Researcher: The target is a flavin-nucleotide-binding protein from Alphaproteobacteria, with this sequence: MFVREMSREECHGIVAAGDLARLACCRGDQPYIVPITYAHSGNRLYCFSMPGQKIDWMRTNPKVSLQIDGFVSNRQWKSVLVTGRYRELPAAHGRHDERIHAWSLLERKPNWWEPGGLKPIAQAISVAPAHIFFCVEIDEMTGRAACEGER

The starting design is a 67-residue minibinder: HPLSPEEKERRERKNNELDALQARLNKVVAEYAAAVKAAGGPTEELDEDYKAKSFAIWKQMLPVSQQ

Modeller: All the structures and changes in binding here are predictions, not measurements.

Researcher: What does W to F at position 58, in the binder's second helix, do?

Modeller: It is predicted to improve binding. W58 lies against the target's R99, I100, W103 and F133, and the smaller F58 keeps W103 and F133. Elsewhere, binder L25 gains contact with target H131, and binder Y32 with target I125, so the smaller ring may let the first helix settle closer. This mutant becomes the parent sequence.

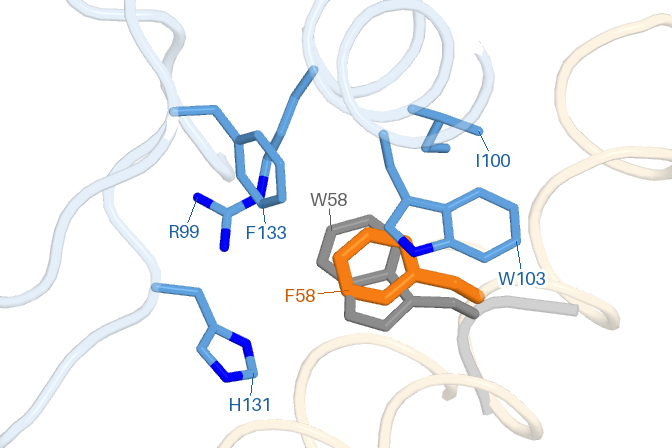
W to F at position 58, with the old side chain gray, the new one orange, and target R99, I100, W103, H131 and F133 blue. Dashes in these pictures mark polar contacts in a single prediction; the text follows the consensus of the predictions, so the two can differ.

Researcher: And E to Q at position 12 with D to H at position 19, in the first helix?

Modeller: That mutant is a far poorer predicted binder. In the parent sequence, E12 hydrogen-bonds to the target's H93, and D19 to its H93 and H96. Without these carboxylates, the binder cannot be placed reliably on the target. Losing the bonds is a plausible cause, though neither mutation can be blamed separately.

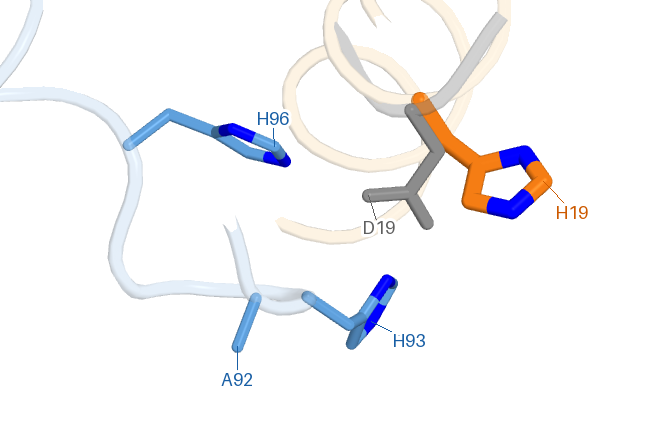
D to H at position 19, laid onto the parent sequence's pose beside target A92, H93 and H96.

Researcher: What about K to E at position 51, in the second helix?

Modeller: It is predicted to impair binding. K51 rests against target W113, whereas E51 only grazes target K119. Binder Y50 picks up target P120, but binder V36 loses target I125. Lysine's long, positively charged side chain probably suits the tryptophan ring better than a carboxylate does.

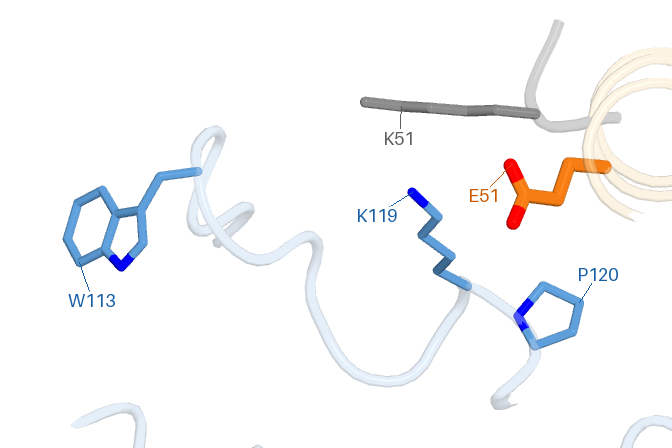
K to E at position 51, with target W113, K119 and P120.

Researcher: How about V to A at position 29, in the first helix, with Y to F at position 50, in the second?

Modeller: Together they give a better predicted binder. V29 touches target P129 and H131, while A29 touches target A130. F50 gives up the tyrosine's hydrogen bond to target H131 but stays against that ring and adds the target's M50 and W113. Binder S54 now contacts and hydrogen-bonds to H131, and binder A33 replaces V36 against target I125. Trimming the side chains may allow a closer fit around H131, but the credit belongs to the pair. Both mutations enter the parent sequence.

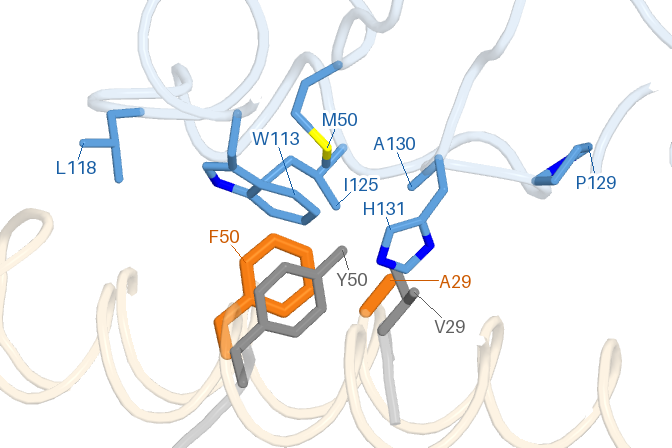
V to A at position 29 and Y to F at position 50, with target residues including M50, W113, P129, A130 and H131.

Researcher: What happens with L to I at position 25, in the first helix?

Modeller: It is predicted to impair binding severely. I25 still touches target H131, as L25 does, but the binder shifts: its N15 leaves target G94, and its S65 loses a hydrogen bond to target D97. Isoleucine branches closer to the backbone, which may disturb how the helix sits.

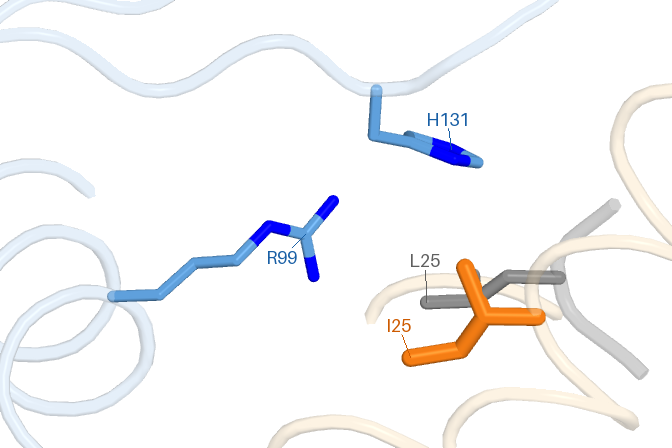
L to I at position 25, with target R99 and H131.

Researcher: And F to L at position 50?

Modeller: Predicted binding is about the same, and the parent sequence keeps F50. Leucine holds on to target W113 but loses the target's M50 and H131. Binder A33 gains target A122, while binder L62 loses target S104. A smaller hydrophobic side chain appears adequate here.

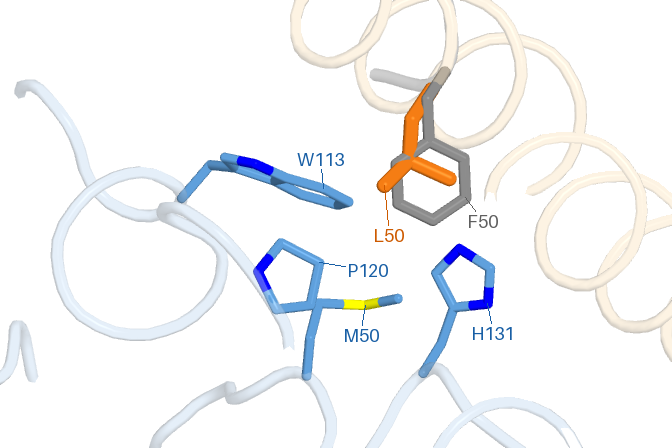
F to L at position 50, with target M50, W113, P120 and H131.

Researcher: What does N to T at position 15, in the first helix, give?

Modeller: A much poorer predicted binder. N15 lies against target G94, whereas T15 meets target H93, and the bond from binder S65 to target D97 disappears. Glycine leaves the loop's backbone exposed, and asparagine may fit against it better than branched threonine.

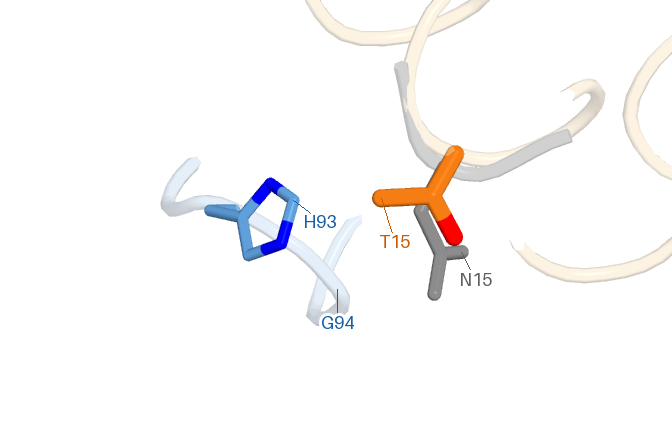
N to T at position 15, with target H93 and G94.

Researcher: And N to S at position 15 with L to T at position 62, in the second helix?

Modeller: The pair is predicted to impair binding greatly, and the binder sits differently on the target. S15 trades target G94 for a hydrogen bond to target H96 and contact with I100. L62 covers the target's I100, W103 and S104, while T62 instead hydrogen-bonds to its W112 and touches W113. The new bonds apparently fail to make up for the original packing, though the mutations' effects cannot be separated.

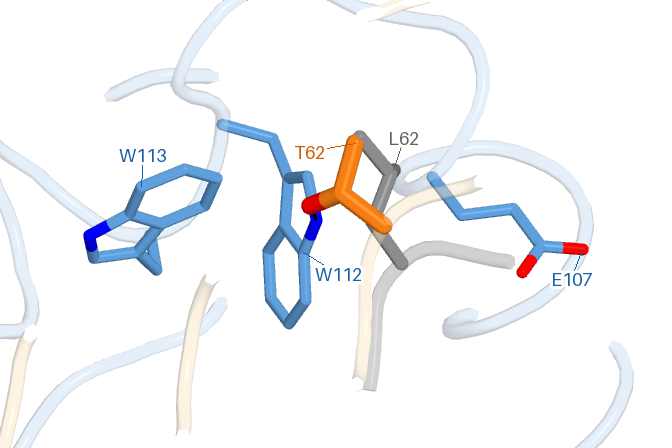
L to T at position 62, with the old binder laid onto the new pose near target E107, W112 and W113.

Researcher: How does L to S at position 18, in the first helix, fare?

Modeller: This mutant is a far poorer predicted binder. L18 nestles against target H96 and I100, and with serine no dependable arrangement of the complex emerges. A small polar side chain probably cannot supply the hydrophobic contact needed on this target helix.

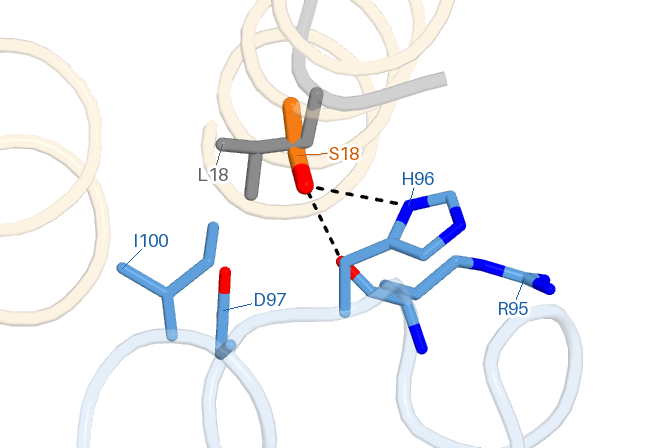
L to S at position 18, with target R95, H96, D97 and I100.

Researcher: What about N to L at position 26, further along that binder helix?

Modeller: It is predicted to impair binding sharply. N26 only brushes target A128 and P129, yet with leucine the binder's placement becomes uncertain. Such light contacts do not explain so large an effect.

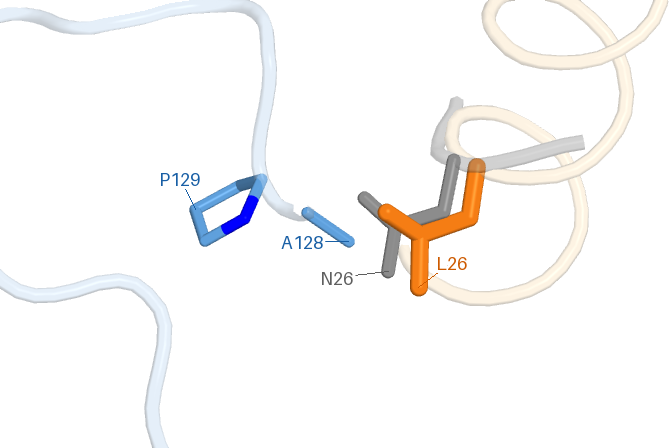
N to L at position 26, laid onto the parent sequence's pose beside target A128 and P129.

Researcher: And F to R at position 50 with S to A at position 65, near the binder's end?

Modeller: The result is a much poorer predicted binder. R50 keeps the target's M50 and W113 and hydrogen-bonds to the backbone of its E114, but loses H131. A65 still touches target I100 but has no hydroxyl to bond with target D97. Binder L62 also loses target S104. The cost could come from a charge in a hydrophobic patch, the missing serine bond, or both.

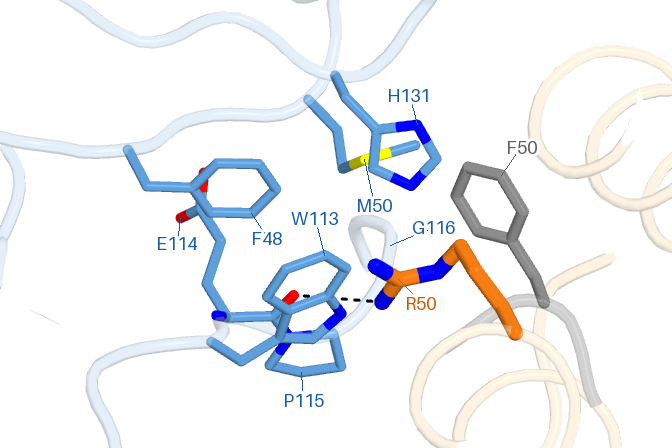
F to R at position 50, with target residues including M50, W113, E114 and H131.

Researcher: What does D to N at position 19 do?

Modeller: It is predicted to impair binding heavily. N19 keeps the hydrogen bond to target H96 but neither bonds to nor rests against target H93. Binder N15 loses target G94, and binder S65 loses its bond to target D97. Since the side chains are so similar in size, the carboxylate itself seems to matter beside these histidines.

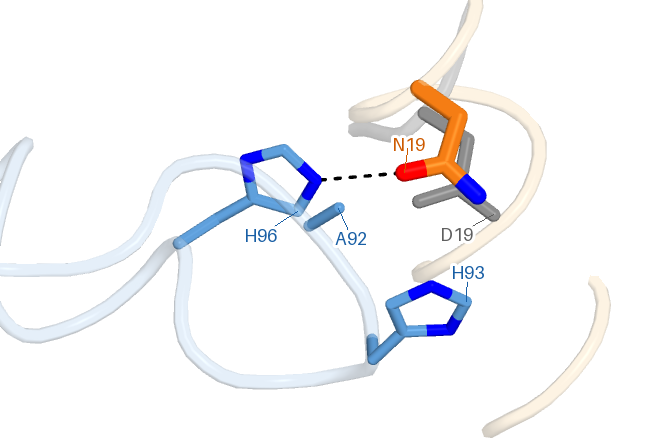
D to N at position 19, with target A92, H93 and H96.

Researcher: How about A to I at position 29?

Modeller: That makes a poorer predicted binder. I29 touches target H131 instead of A130. Binder F55 gains target W103, but binder L62 loses it, binder S54 stops packing against H131, and binder F50 loses target M50. The extra bulk may crowd the fit around H131.

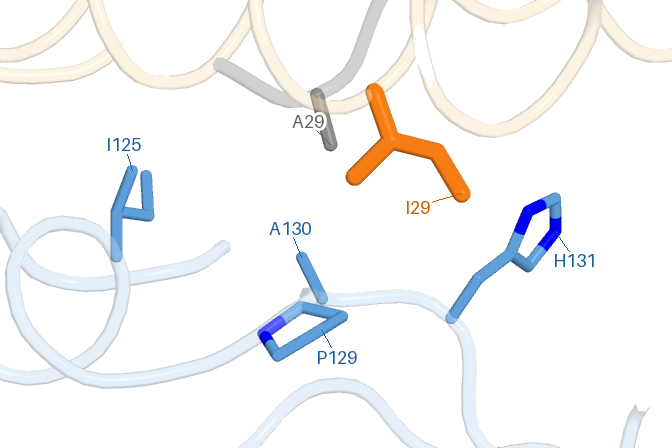
A to I at position 29, with target I125, P129, A130 and H131.

Researcher: And N to M at position 16, in the first helix?

Modeller: Predicted binding is essentially unchanged. Either side chain merely skims target H93, which suggests a tolerant position at the interface's edge. N16 stays in the parent sequence.

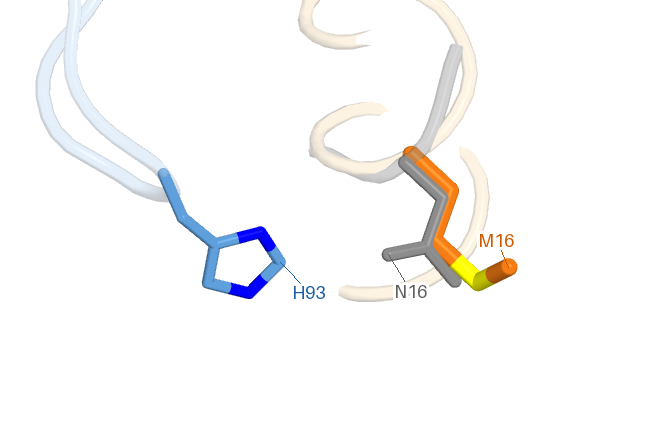
N to M at position 16, with target H93.

Researcher: What about D to Y at position 47 with F to Y at position 58, both in the second helix?

Modeller: These mutations are predicted to impair binding. D47 has no lasting target contact, whereas Y47 reaches target W113, which binder F50 loses. Y58 keeps the target's W103 and F133 but loses H131. Binder S54 also stops packing against H131, and binder N15 leaves target G94. Y47 may compete with F50, or the hydroxyl at position 58 may fit poorly; this mutant cannot distinguish the two.

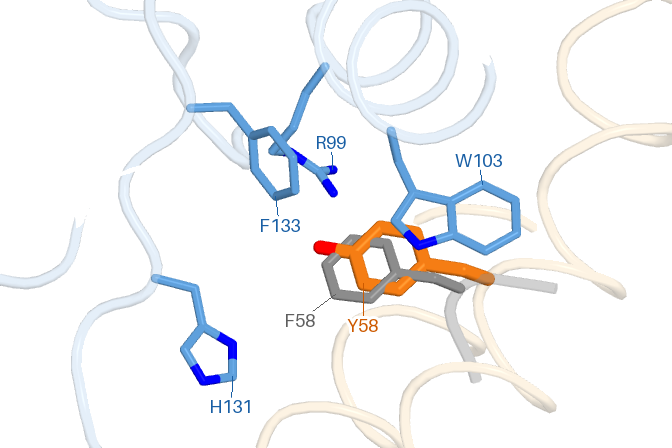
F to Y at position 58, with target R99, W103, H131 and F133.

Researcher: What happens with F to W at position 58?

Modeller: Restoring tryptophan gives a far poorer predicted binder. It keeps the target's W103 and F133, adds R99 and I100, and swaps packing against H131 for a hydrogen bond. Binder S54 loses its own packing against that histidine. The larger ring probably hinders its neighbours' fit, so reaching more of the target need not help.

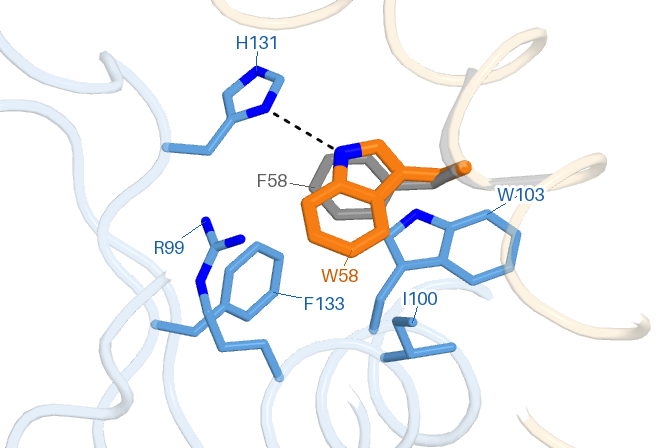
F to W at position 58, with target R99, I100, W103, H131 and F133.

Researcher: And F to V at position 55, in the second helix?

Modeller: It is predicted to improve binding, and V55 joins the parent sequence. F55 touches target W112 and W113, while valine touches only W112. No new contact explains the gain, though a compact side chain may sit more easily beside those bulky rings.

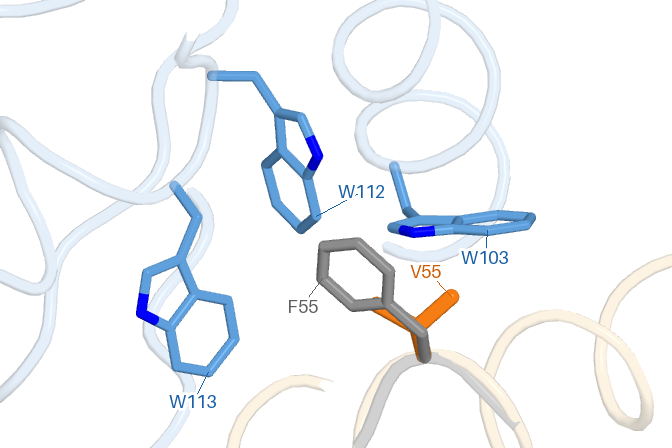
F to V at position 55, with target W103, W112 and W113.

Researcher: How does K to W at position 51 fare?

Modeller: The mutant is a poorer predicted binder. W51 keeps the target's W113 and adds its F48 and M50, but gives up the salt bridge that K51 makes with target E114 in this parent sequence. Binder F50 and S54 both lose W113, although binder D47 gains a salt bridge to target K119. Lost charge pairing and displaced neighbours probably outweigh the additions.

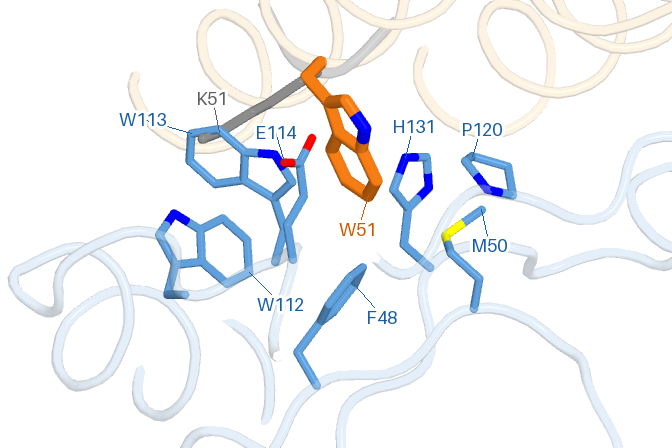
K to W at position 51, with target residues including F48, M50, W113 and E114.

Researcher: What about K to Q at position 27, in the first helix?

Modeller: It makes no appreciable difference to predicted binding. Neither residue is in steady contact with the target, and the parent sequence keeps K27.

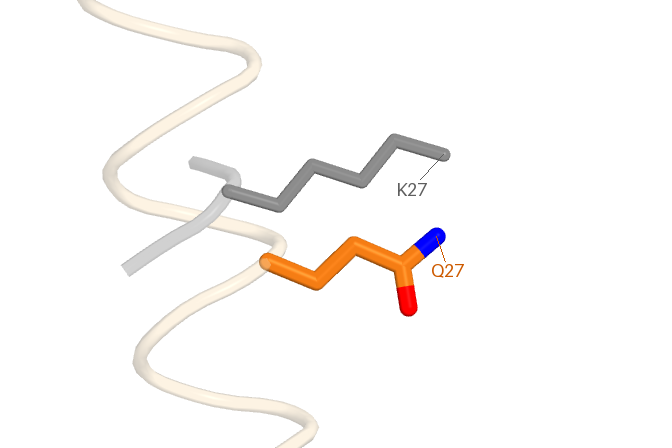
K to Q at position 27, with no target residue close enough to be drawn.

Researcher: Which design is best overall?

Modeller: The one carrying V to A at position 29, Y to F at position 50, F to V at position 55 and W to F at position 58. It is a far better predicted binder than the starting design, with a confidently modelled interface. Its sequence is: HPLSPEEKERRERKNNELDALQARLNKVAAEYAAAVKAAGGPTEELDEDFKAKSVAIFKQMLPVSQQ

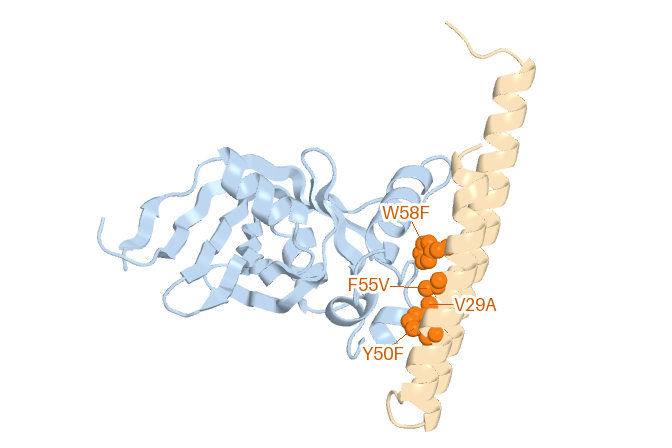
The whole final complex, with the target pale blue, the binder pale orange and the side chains that differ from the start as orange spheres.

Researcher: What does this target want from a binder?

Modeller: In the binder's first helix, the predictions favor D19's carboxylate beside target H93 and H96, N15 against target G94, and hydrophobic L18 against target H96 and I100. They also favor keeping L25 and N26, and a small residue at position 29. The best design retains polar links from binder E12, K14, Q22 and S65 to the target's H93, D97 and R99, though no mutant isolates their value.

In the second helix, they favor moderately sized hydrophobic side chains: phenylalanine at position 58 against target W103, H131 and F133, valine at 55 against target W112, and phenylalanine or leucine at 50 against target W113. Binder L62 covers target I100 and W103, and lysine at 51 suits target W113 and E114.

The predictions argue against extra bulk at positions 29, 55 and 58, branching near the backbone at 15 and 25, a small polar residue at 18, and losing the charge at 19 or 51. A new contact seems to be worth little when it displaces those of the neighbouring residues.